# Mutating a minibinder against an SRPBCC domain-containing protein

The target was an SRPBCC domain-containing protein: MAKEVASEIDIEASAESVWQELINFSAYPSWNPFVKSIEGTPGKGNKLSILVCPPNNKGMRFKPVVREYEENRKLAWLGHVLFPGIFDGAHSFELVPLSENKTRFVQRETFSGVLLPMFWSKLSTDTHQGFVQMNQALKSRCESK

The starting minibinder was: MSEFIREAGRKLYHFMKSKGLLDENIDIEEILADFAEDLVDYFNLDISPEELRRTFKEVFDELR

A model of the two together, with the target as the first chain:
Amino acid sequence: MAKEVASEIDIEASAESVWQELINFSAYPSWNPFVKSIEGTPGKGNKLSILVCPPNNKGMRFKPVVREYEENRKLAWLGHVLFPGIFDGAHSFELVPLSENKTRFVQRETFSGVLLPMFWSKLSTDTHQGFVQMNQALKSRCESK
Amino acid sequence: MSEFIREAGRKLYHFMKSKGLLDENIDIEEILADFAEDLVDYFNLDISPEELRRTFKEVFDELR
Repeated sequence: MAKEVASEIDIEASAESVWQELINFSAYPSWNPFVKSIEGTPGKGNKLSILVCPPNNKGMRFKPVVREYEENRKLAWLGHVLFPGIFDGAHSFELVPLSENKTRFVQRETFSGVLLPMFWSKLSTDTHQGFVQMNQALKSRCESK
Repeated sequence: MSEFIREAGRKLYHFMKSKGLLDENIDIEEILADFAEDLVDYFNLDISPEELRRTFKEVFDELR
């Protein structure tokens, strides 16, 4: 059984401008309060190293595999804790152009695994708070340029 | 708390058994230690990794 956390925010910037910030992984530690770092190259099949820190949390490093990469539109990856099927997460960044200088950023994660039901309530709350914090930070960063 | 953690241990045991991950010379002690720390950290659980690992091992020993 899979469960989803989703968020969105409208950013007063072009899809291309927002995308350049999203794939500029080396800058993440300077602005992103939720995804503290991403290391690796964002191509389909590539492995990334991602440090995720929900609010008031030590955080955890994941090494997911990129499942989708569509320039200016979508980056998605799939990761797991310990072994696949125990606790898995499919994360995506998606851009929807609303106008020449306005873009909707959609952040989504689909969780699955045998332990998910037992931890879902806290996980969904922490993840959503992290999404909201990242969304606001990305908006501020894109709009300050 | 204790019963919640024990149930998580039972689910983990049955999953690993069904996947053949409990066979041969797999270092179960090391796997449980690493996994316990991940769970405590990721879910911000109000239990030490050592206590969680100990509970998982007890459950594994009971189920064999």

All structures and outcomes here were computed rather than measured, so every effect on binding is a prediction.

## F15Y and F43M

The binder mutations F15Y and F43M were together predicted to be harmless, and the starting sequence remained the working design. Tyr15, in helix 1, kept phenylalanine's contacts with target Gly85, Ile86 and Val114 and added a hydrogen bond to the Pro84 backbone. Met43, in helix 2, met target Phe87, Phe119 and Leu123 as Phe43 had.

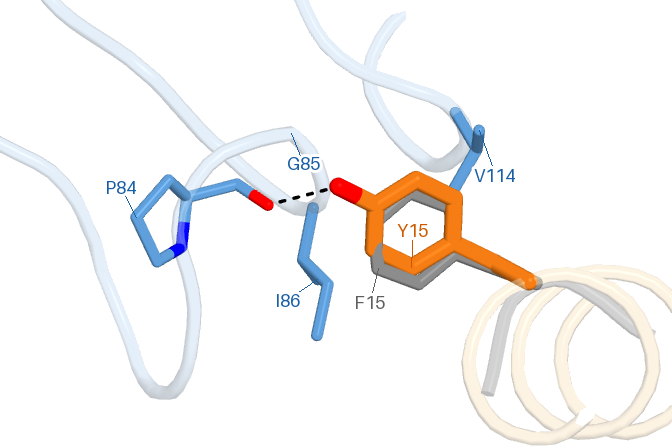
F15Y beside target Pro84, Gly85, Ile86 and Val114, with the old side chain gray, the new one orange and target residues blue. Only one of the repeated predictions is pictured each time, with dashes for its possible hydrogen bonds; the text counts only contacts that most of the models share.

## F15L and D41R

The predicted effect of F15L with D41R was negative. Leu15 reached the same target residues as Phe15, while position 41 in helix 2 traded marginal contact with target Lys58 and Gly59 for marginal contact with Asn57. Elsewhere, binder Glu7 and Lys11 lost target Met118, and binder Phe4 exchanged target Phe119 for Pro117. Helix 1 may have settled less favorably, though neither mutation could be singled out.

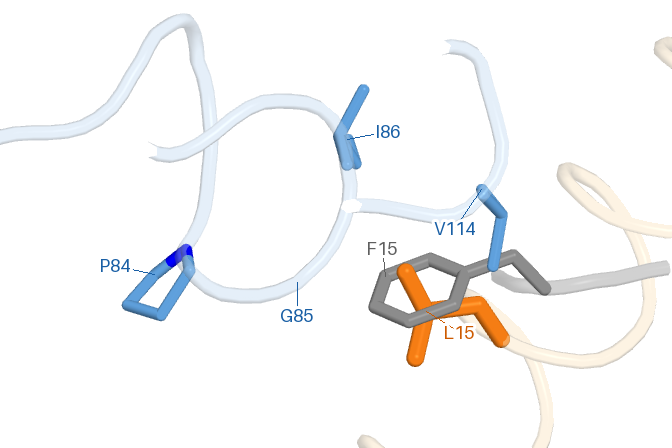
F15L beside target Pro84, Gly85, Ile86 and Val114.

## F15W and Y42E

Combining F15W and Y42E was expected to hurt greatly. The mutant could not be placed reliably on the target, leaving no new contacts to inspect. Tyr42 in helix 2 had rested against target Met60, Phe62 and Leu123, a nonpolar patch probably ill suited to glutamate's charge. The bulk of Trp15 may also have contributed.

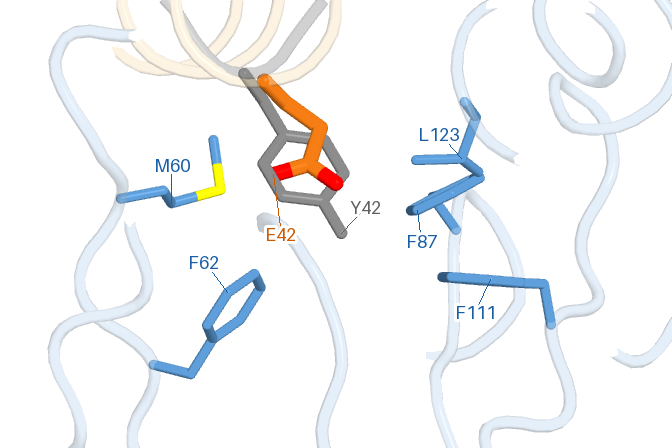
Y42E among target Met60, Phe62, Phe87 and Leu123.

## D41N

The single mutant D41N was superior by the score and became the working design. Asp41 had only grazed target Lys58 and Gly59, whereas Asn41 lay against Lys58. A neutral amide is cheaper to remove from water than a carboxylate of similar size, which may have eased the approach to this target loop.

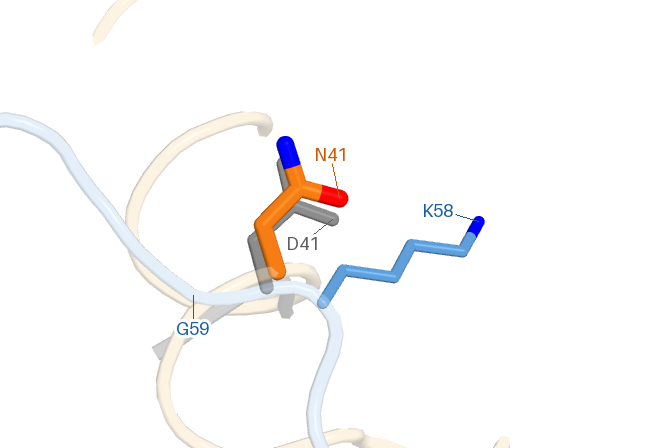
D41N next to target Lys58 and Gly59.

## L21S and F43Y

L21S with F43Y was predicted to be very harmful. Leu21, in the loop after helix 1, had leaned on target Phe83, and the small, polar serine held no lasting contact, probably sacrificing hydrophobic burial. Tyr43 kept target Phe87, Phe119 and Leu123 but brought a hydroxyl to that nonpolar cluster.

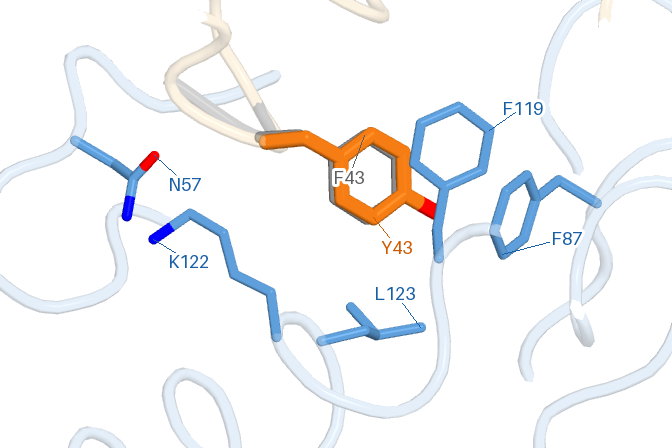
F43Y near target Phe87, Phe119, Lys122 and Leu123.

## L21Y and F43Y

Pairing L21Y with F43Y was expected to hurt, though less severely. Tyr21 preserved the contact with target Phe83 and hydrogen-bonded to the Pro84 backbone. Since only position 21 differed from the previous mutant, tyrosine appeared to suit it better than serine. Tyr43 lost target Phe119, and binder Lys11 lost target Met118, which may explain the remaining deficit.

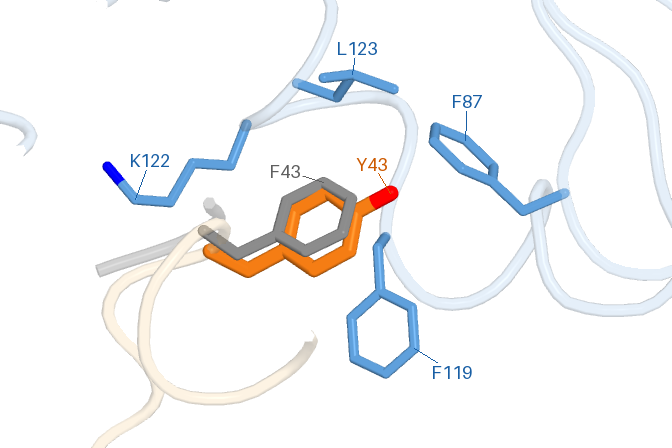
F43Y with target Phe87, Phe119, Lys122 and Leu123.

## F43V

On its own, F43V had a neutral predicted effect and was not kept. The shorter valine gave up target Phe87 and Leu123, retained Phe119 and reached Lys122. Binder Leu39 picked up target Phe87, so a neighbor may have compensated for the missing ring.

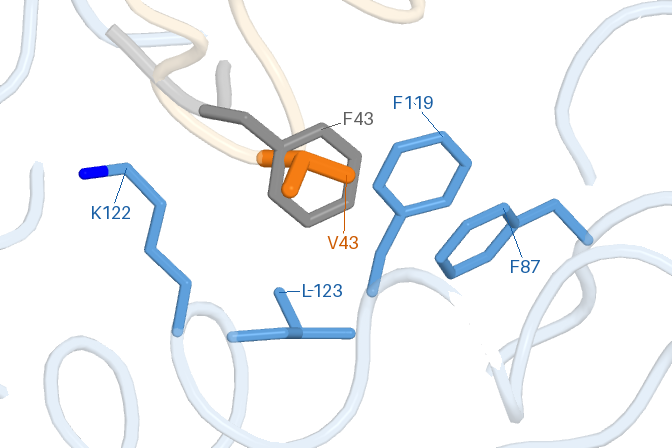
F43V facing target Phe87, Phe119, Lys122 and Leu123.

## K11R and L21Y

K11R and L21Y together were predicted to be helpful, and both joined the working design. Arg11 in helix 1 kept lysine's contacts with target Leu115 and Met118 and added a hydrogen bond to the Val114 backbone, a role suited to its long reach and several donors. Tyr21 covered target Phe83 as leucine had. The new bond was a plausible source of the gain, but K11R was never tested alone.

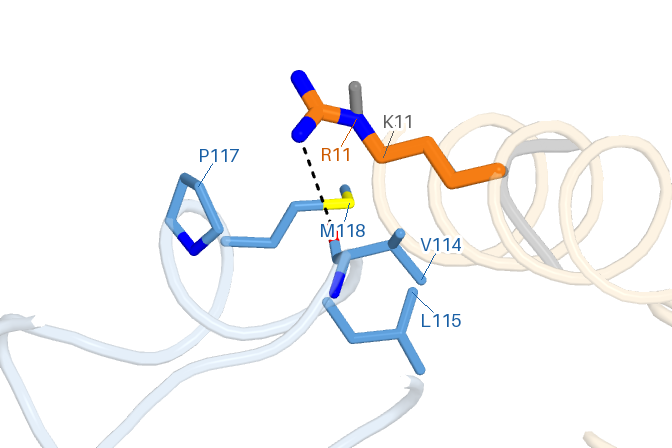
K11R alongside target Val114, Leu115, Pro117 and Met118.

## F15H and I31A

The predicted effect of F15H plus I31A was positive, and both were carried forward. His15 retained target Gly85, Ile86 and Val114 and hydrogen-bonded to the Pro84 backbone, suggesting that a compact polar ring suited this loop. In helix 2, Ala31 largely gave up isoleucine's contact with target Leu82. Binder Ile26 gained target Phe83, while binder Leu39 lost target Phe119. The benefit could have come from either mutation or both.

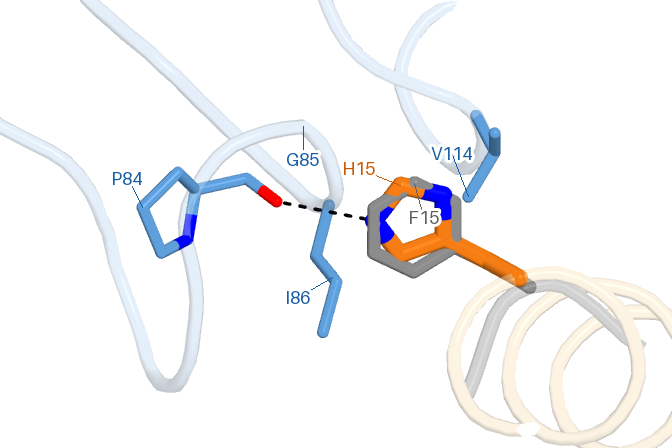
F15H against target Pro84, Gly85, Ile86 and Val114.

## D46P

D46P was expected neither to help nor to hurt, and was left out. Neither aspartate nor the more rigid proline engaged the target consistently from this loop after helix 2.

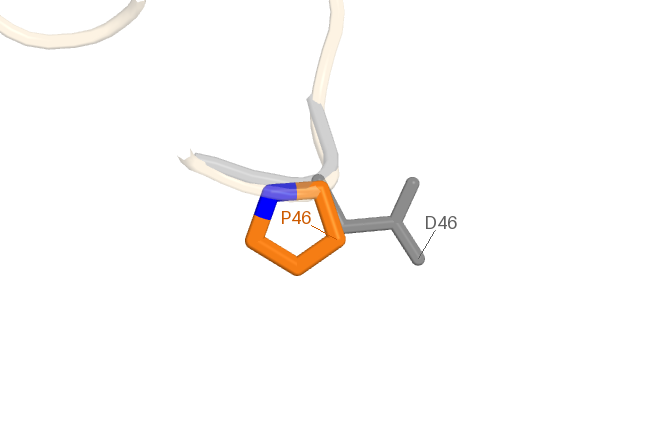
D46P, with no target residue near enough to draw.

## A8Y and N44E

The mutant carrying A8Y and N44E was inferior by the score. Ala8 in helix 1 had touched target Met118, and tyrosine added Leu115 and Pro117. Loop residue 44 traded faint contacts with target Asn56 and Asn57 for a salt bridge to Lys122. However, binder Phe4 lost target Phe119, binder Glu7 lost target Met118, and binder Arg11 lost its hydrogen bond to target Val114. The large ring may have disturbed helix 1 enough to outweigh the added contacts.

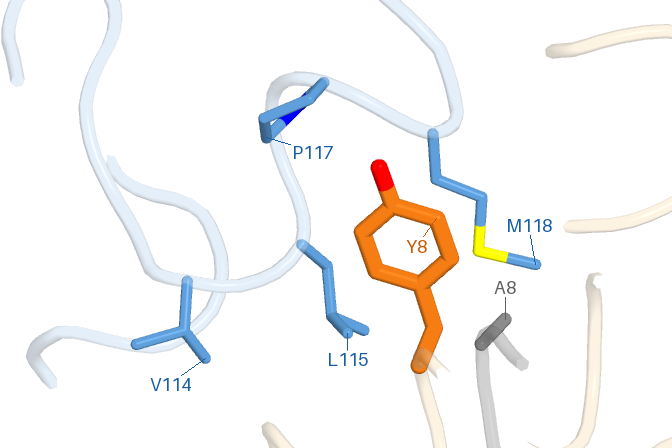
A8Y beside target Val114, Leu115, Pro117 and Met118.

## I26L and E37R

I26L with E37R was expected to help, and the pair entered the working design. Loop residue Leu26 met target Phe83 just as isoleucine had, and position 37 in helix 2 had no stable target partner before or after. Binder Leu39 gained target Phe87, but the mutated residues' own contacts did not explain the result.

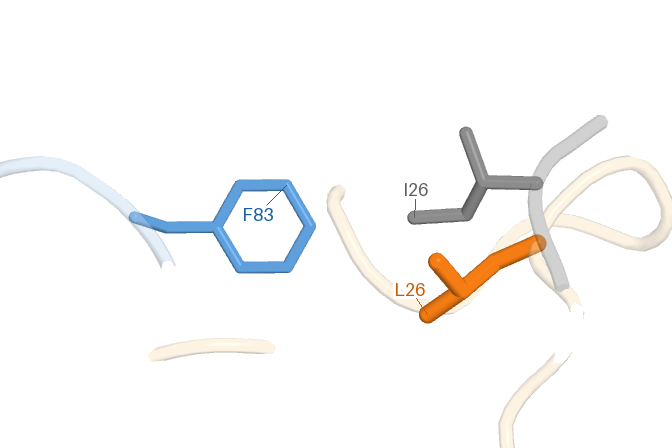
I26L next to target Phe83.

## N44G

N44G was predicted to be harmless but was not adopted. Asn44 had only skimmed target Asn56 and Asn57, and glycine still skimmed Asn57, so the side chain apparently contributed little. Binder Leu39 lost target Phe87 without evident cost.

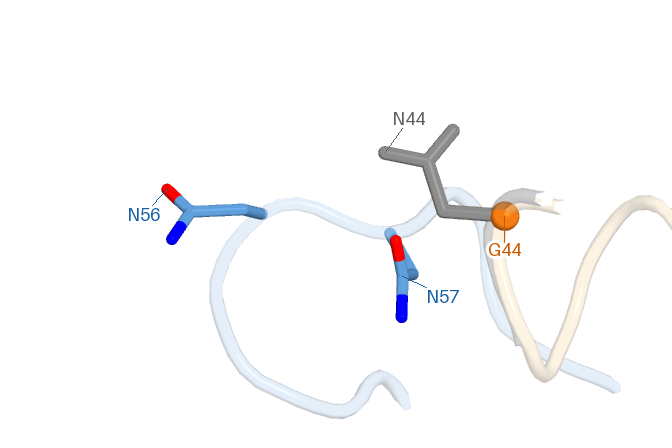
N44G near target Asn56 and Asn57.

## L12A

By the score, L12A was about level with the working design, which stayed unchanged. Leu12 in helix 1 had pressed against target Ile86, which alanine only brushed and binder Phe35 also lost. Binder Met16 gained target Leu82 and Ile86, perhaps filling the vacated space.

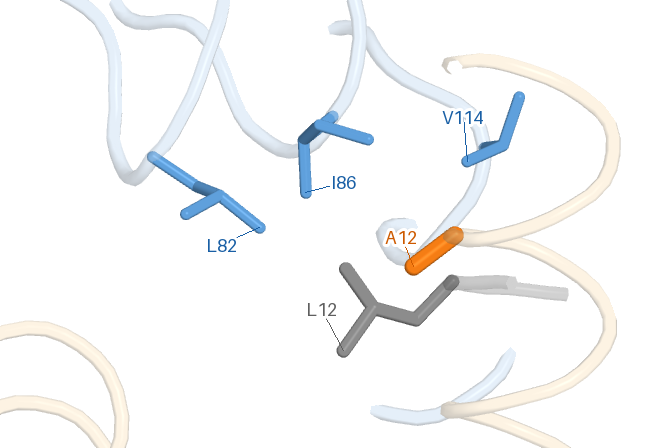
L12A among target Leu82, Ile86 and Val114.

## K57L

The predicted effect of K57L was neutral, so lysine stayed. This binder position in helix 3 made no persistent target contact with either side chain, leaving leucine's hydrophobicity without a partner at the interface.

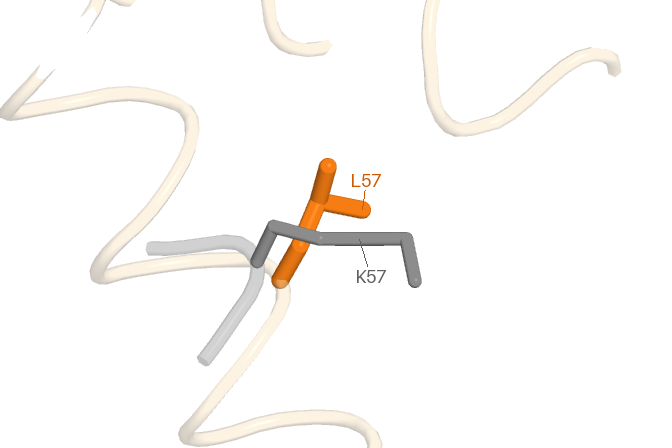
K57L, with no target residue within drawing range.

## L12A and D61E

L12A combined with D61E was predicted to be harmless, and neither was retained. Ala12 again loosened the contact with target Ile86, while binder Met16 reached target Leu82. Position 61 in helix 3 stayed out of the interface with either acidic residue, consistent with the result for L12A alone.

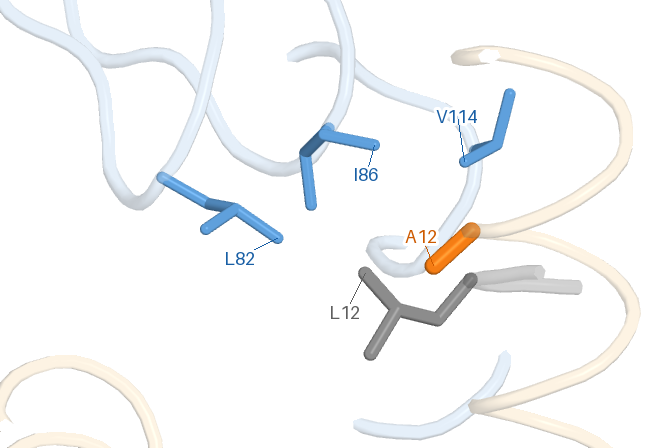
L12A facing target Leu82, Ile86 and Val114.

## Y42A and N44G

Y42A with N44G was predicted to be harmful. In the working design, Tyr42 by now spanned target Val52, Pro54, Gly59, Met60 and Phe62, and its backbone hydrogen-bonded to target Asn57. Alanine kept only Met60, although the backbone of binder Gly44 took over bonding to Asn57. Because N44G alone had been neutral, the missing ring was the likely cause.

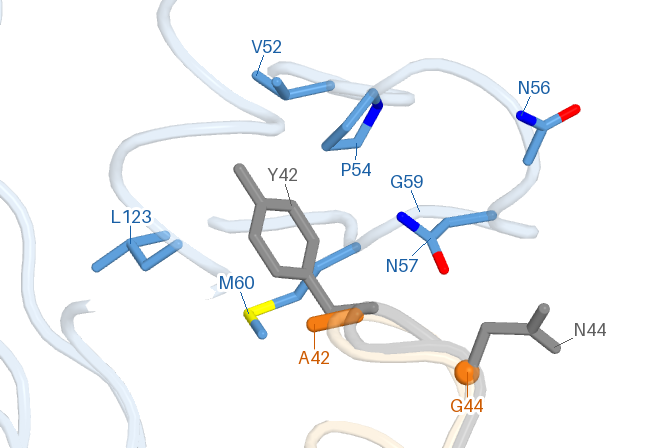
Y42A and N44G near target Val52, Pro54, Asn57, Gly59 and Met60.

## F35L and Y42A

The mutant with F35L and Y42A was far inferior by the score. Leu35 in helix 2 kept target Val81 and Leu82 but lost Ile86 and Leu115, which phenylalanine had reached. Ala42 made only glancing contacts, and binder Asn41 lost a backbone-to-backbone hydrogen bond with target Lys58. Removing both rings probably loosened helix 2 at two points.

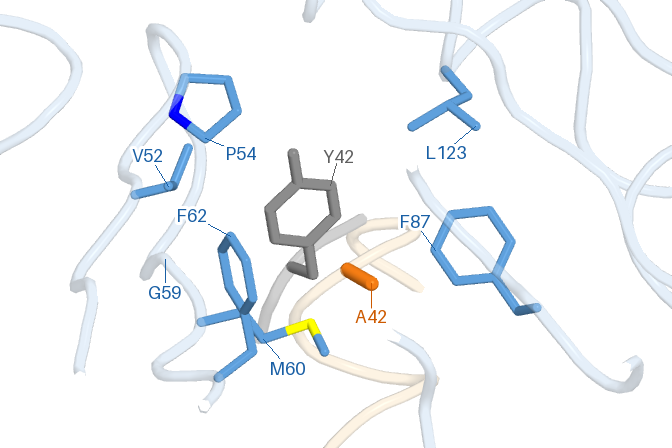
Y42A amid target Val52, Pro54, Gly59, Met60 and Phe62.

## F35L and N44G

Together, F35L and N44G were expected to make little difference and were not kept. Leu35 again lost target Ile86 and Leu115, and Gly44 remained peripheral. Binder Met16 gained target Ile86 and binder Tyr21 bonded to the target Pro84 backbone, possibly compensating. The smaller residue at 35 thus seemed tolerable while Tyr42 was present.

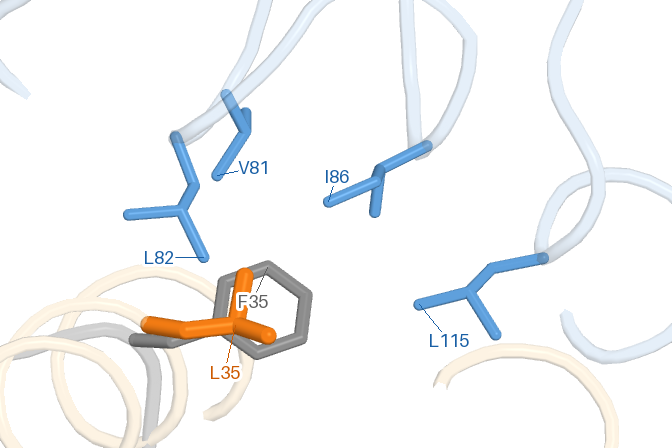
F35L beside target Val81, Leu82, Ile86 and Leu115.

## The design with K11R, F15H, L21Y, I26L, I31A, E37R and D41N

The best design overall was the one completed by I26L and E37R. It was far superior to the start by the score, and its interface was modeled with confidence.

Its sequence was: MSEFIREAGRRLYHHMKSKGYLDENLDIEEALADFARDLVNYFNLDISPEELRRTFKEVFDELR

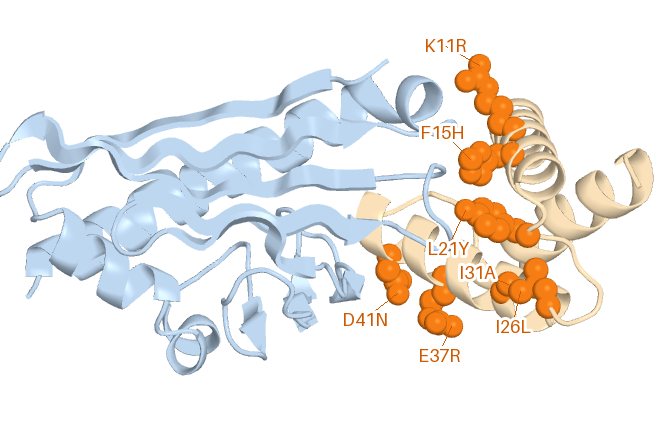
The final complex, with the target pale blue, the binder pale orange and side chains that differ from the start as orange spheres.

## What this target wants from a binder

The predictions favored a hydrophobic face supported by hydrogen bonds to the target's loop backbones. Binder Tyr42, lying over target Met60 and Phe62, was the clearest apparent anchor, since every mutant lacking it fared worse. Nonpolar residues suited binder positions 35 and 43, where phenylalanine was retained but some smaller side chains were tolerated. Large side chains at binder positions 21 and 26 covered target Phe83.

Among polar binder residues, the predictions favored Asn41 beside target Lys58, the only gain traced to a single mutation. Arg11 and His15, bonding to the backbones of target Val114 and Pro84, each arrived in a favorable pair.

On the evidence of paired mutations, the predictions argued against alanine or glutamate at binder position 42, serine at 21, tyrosine at 43 and a bulky ring at 8. Extra contacts did not guarantee a predicted gain, particularly when helix 1 lost existing ones around target Met118.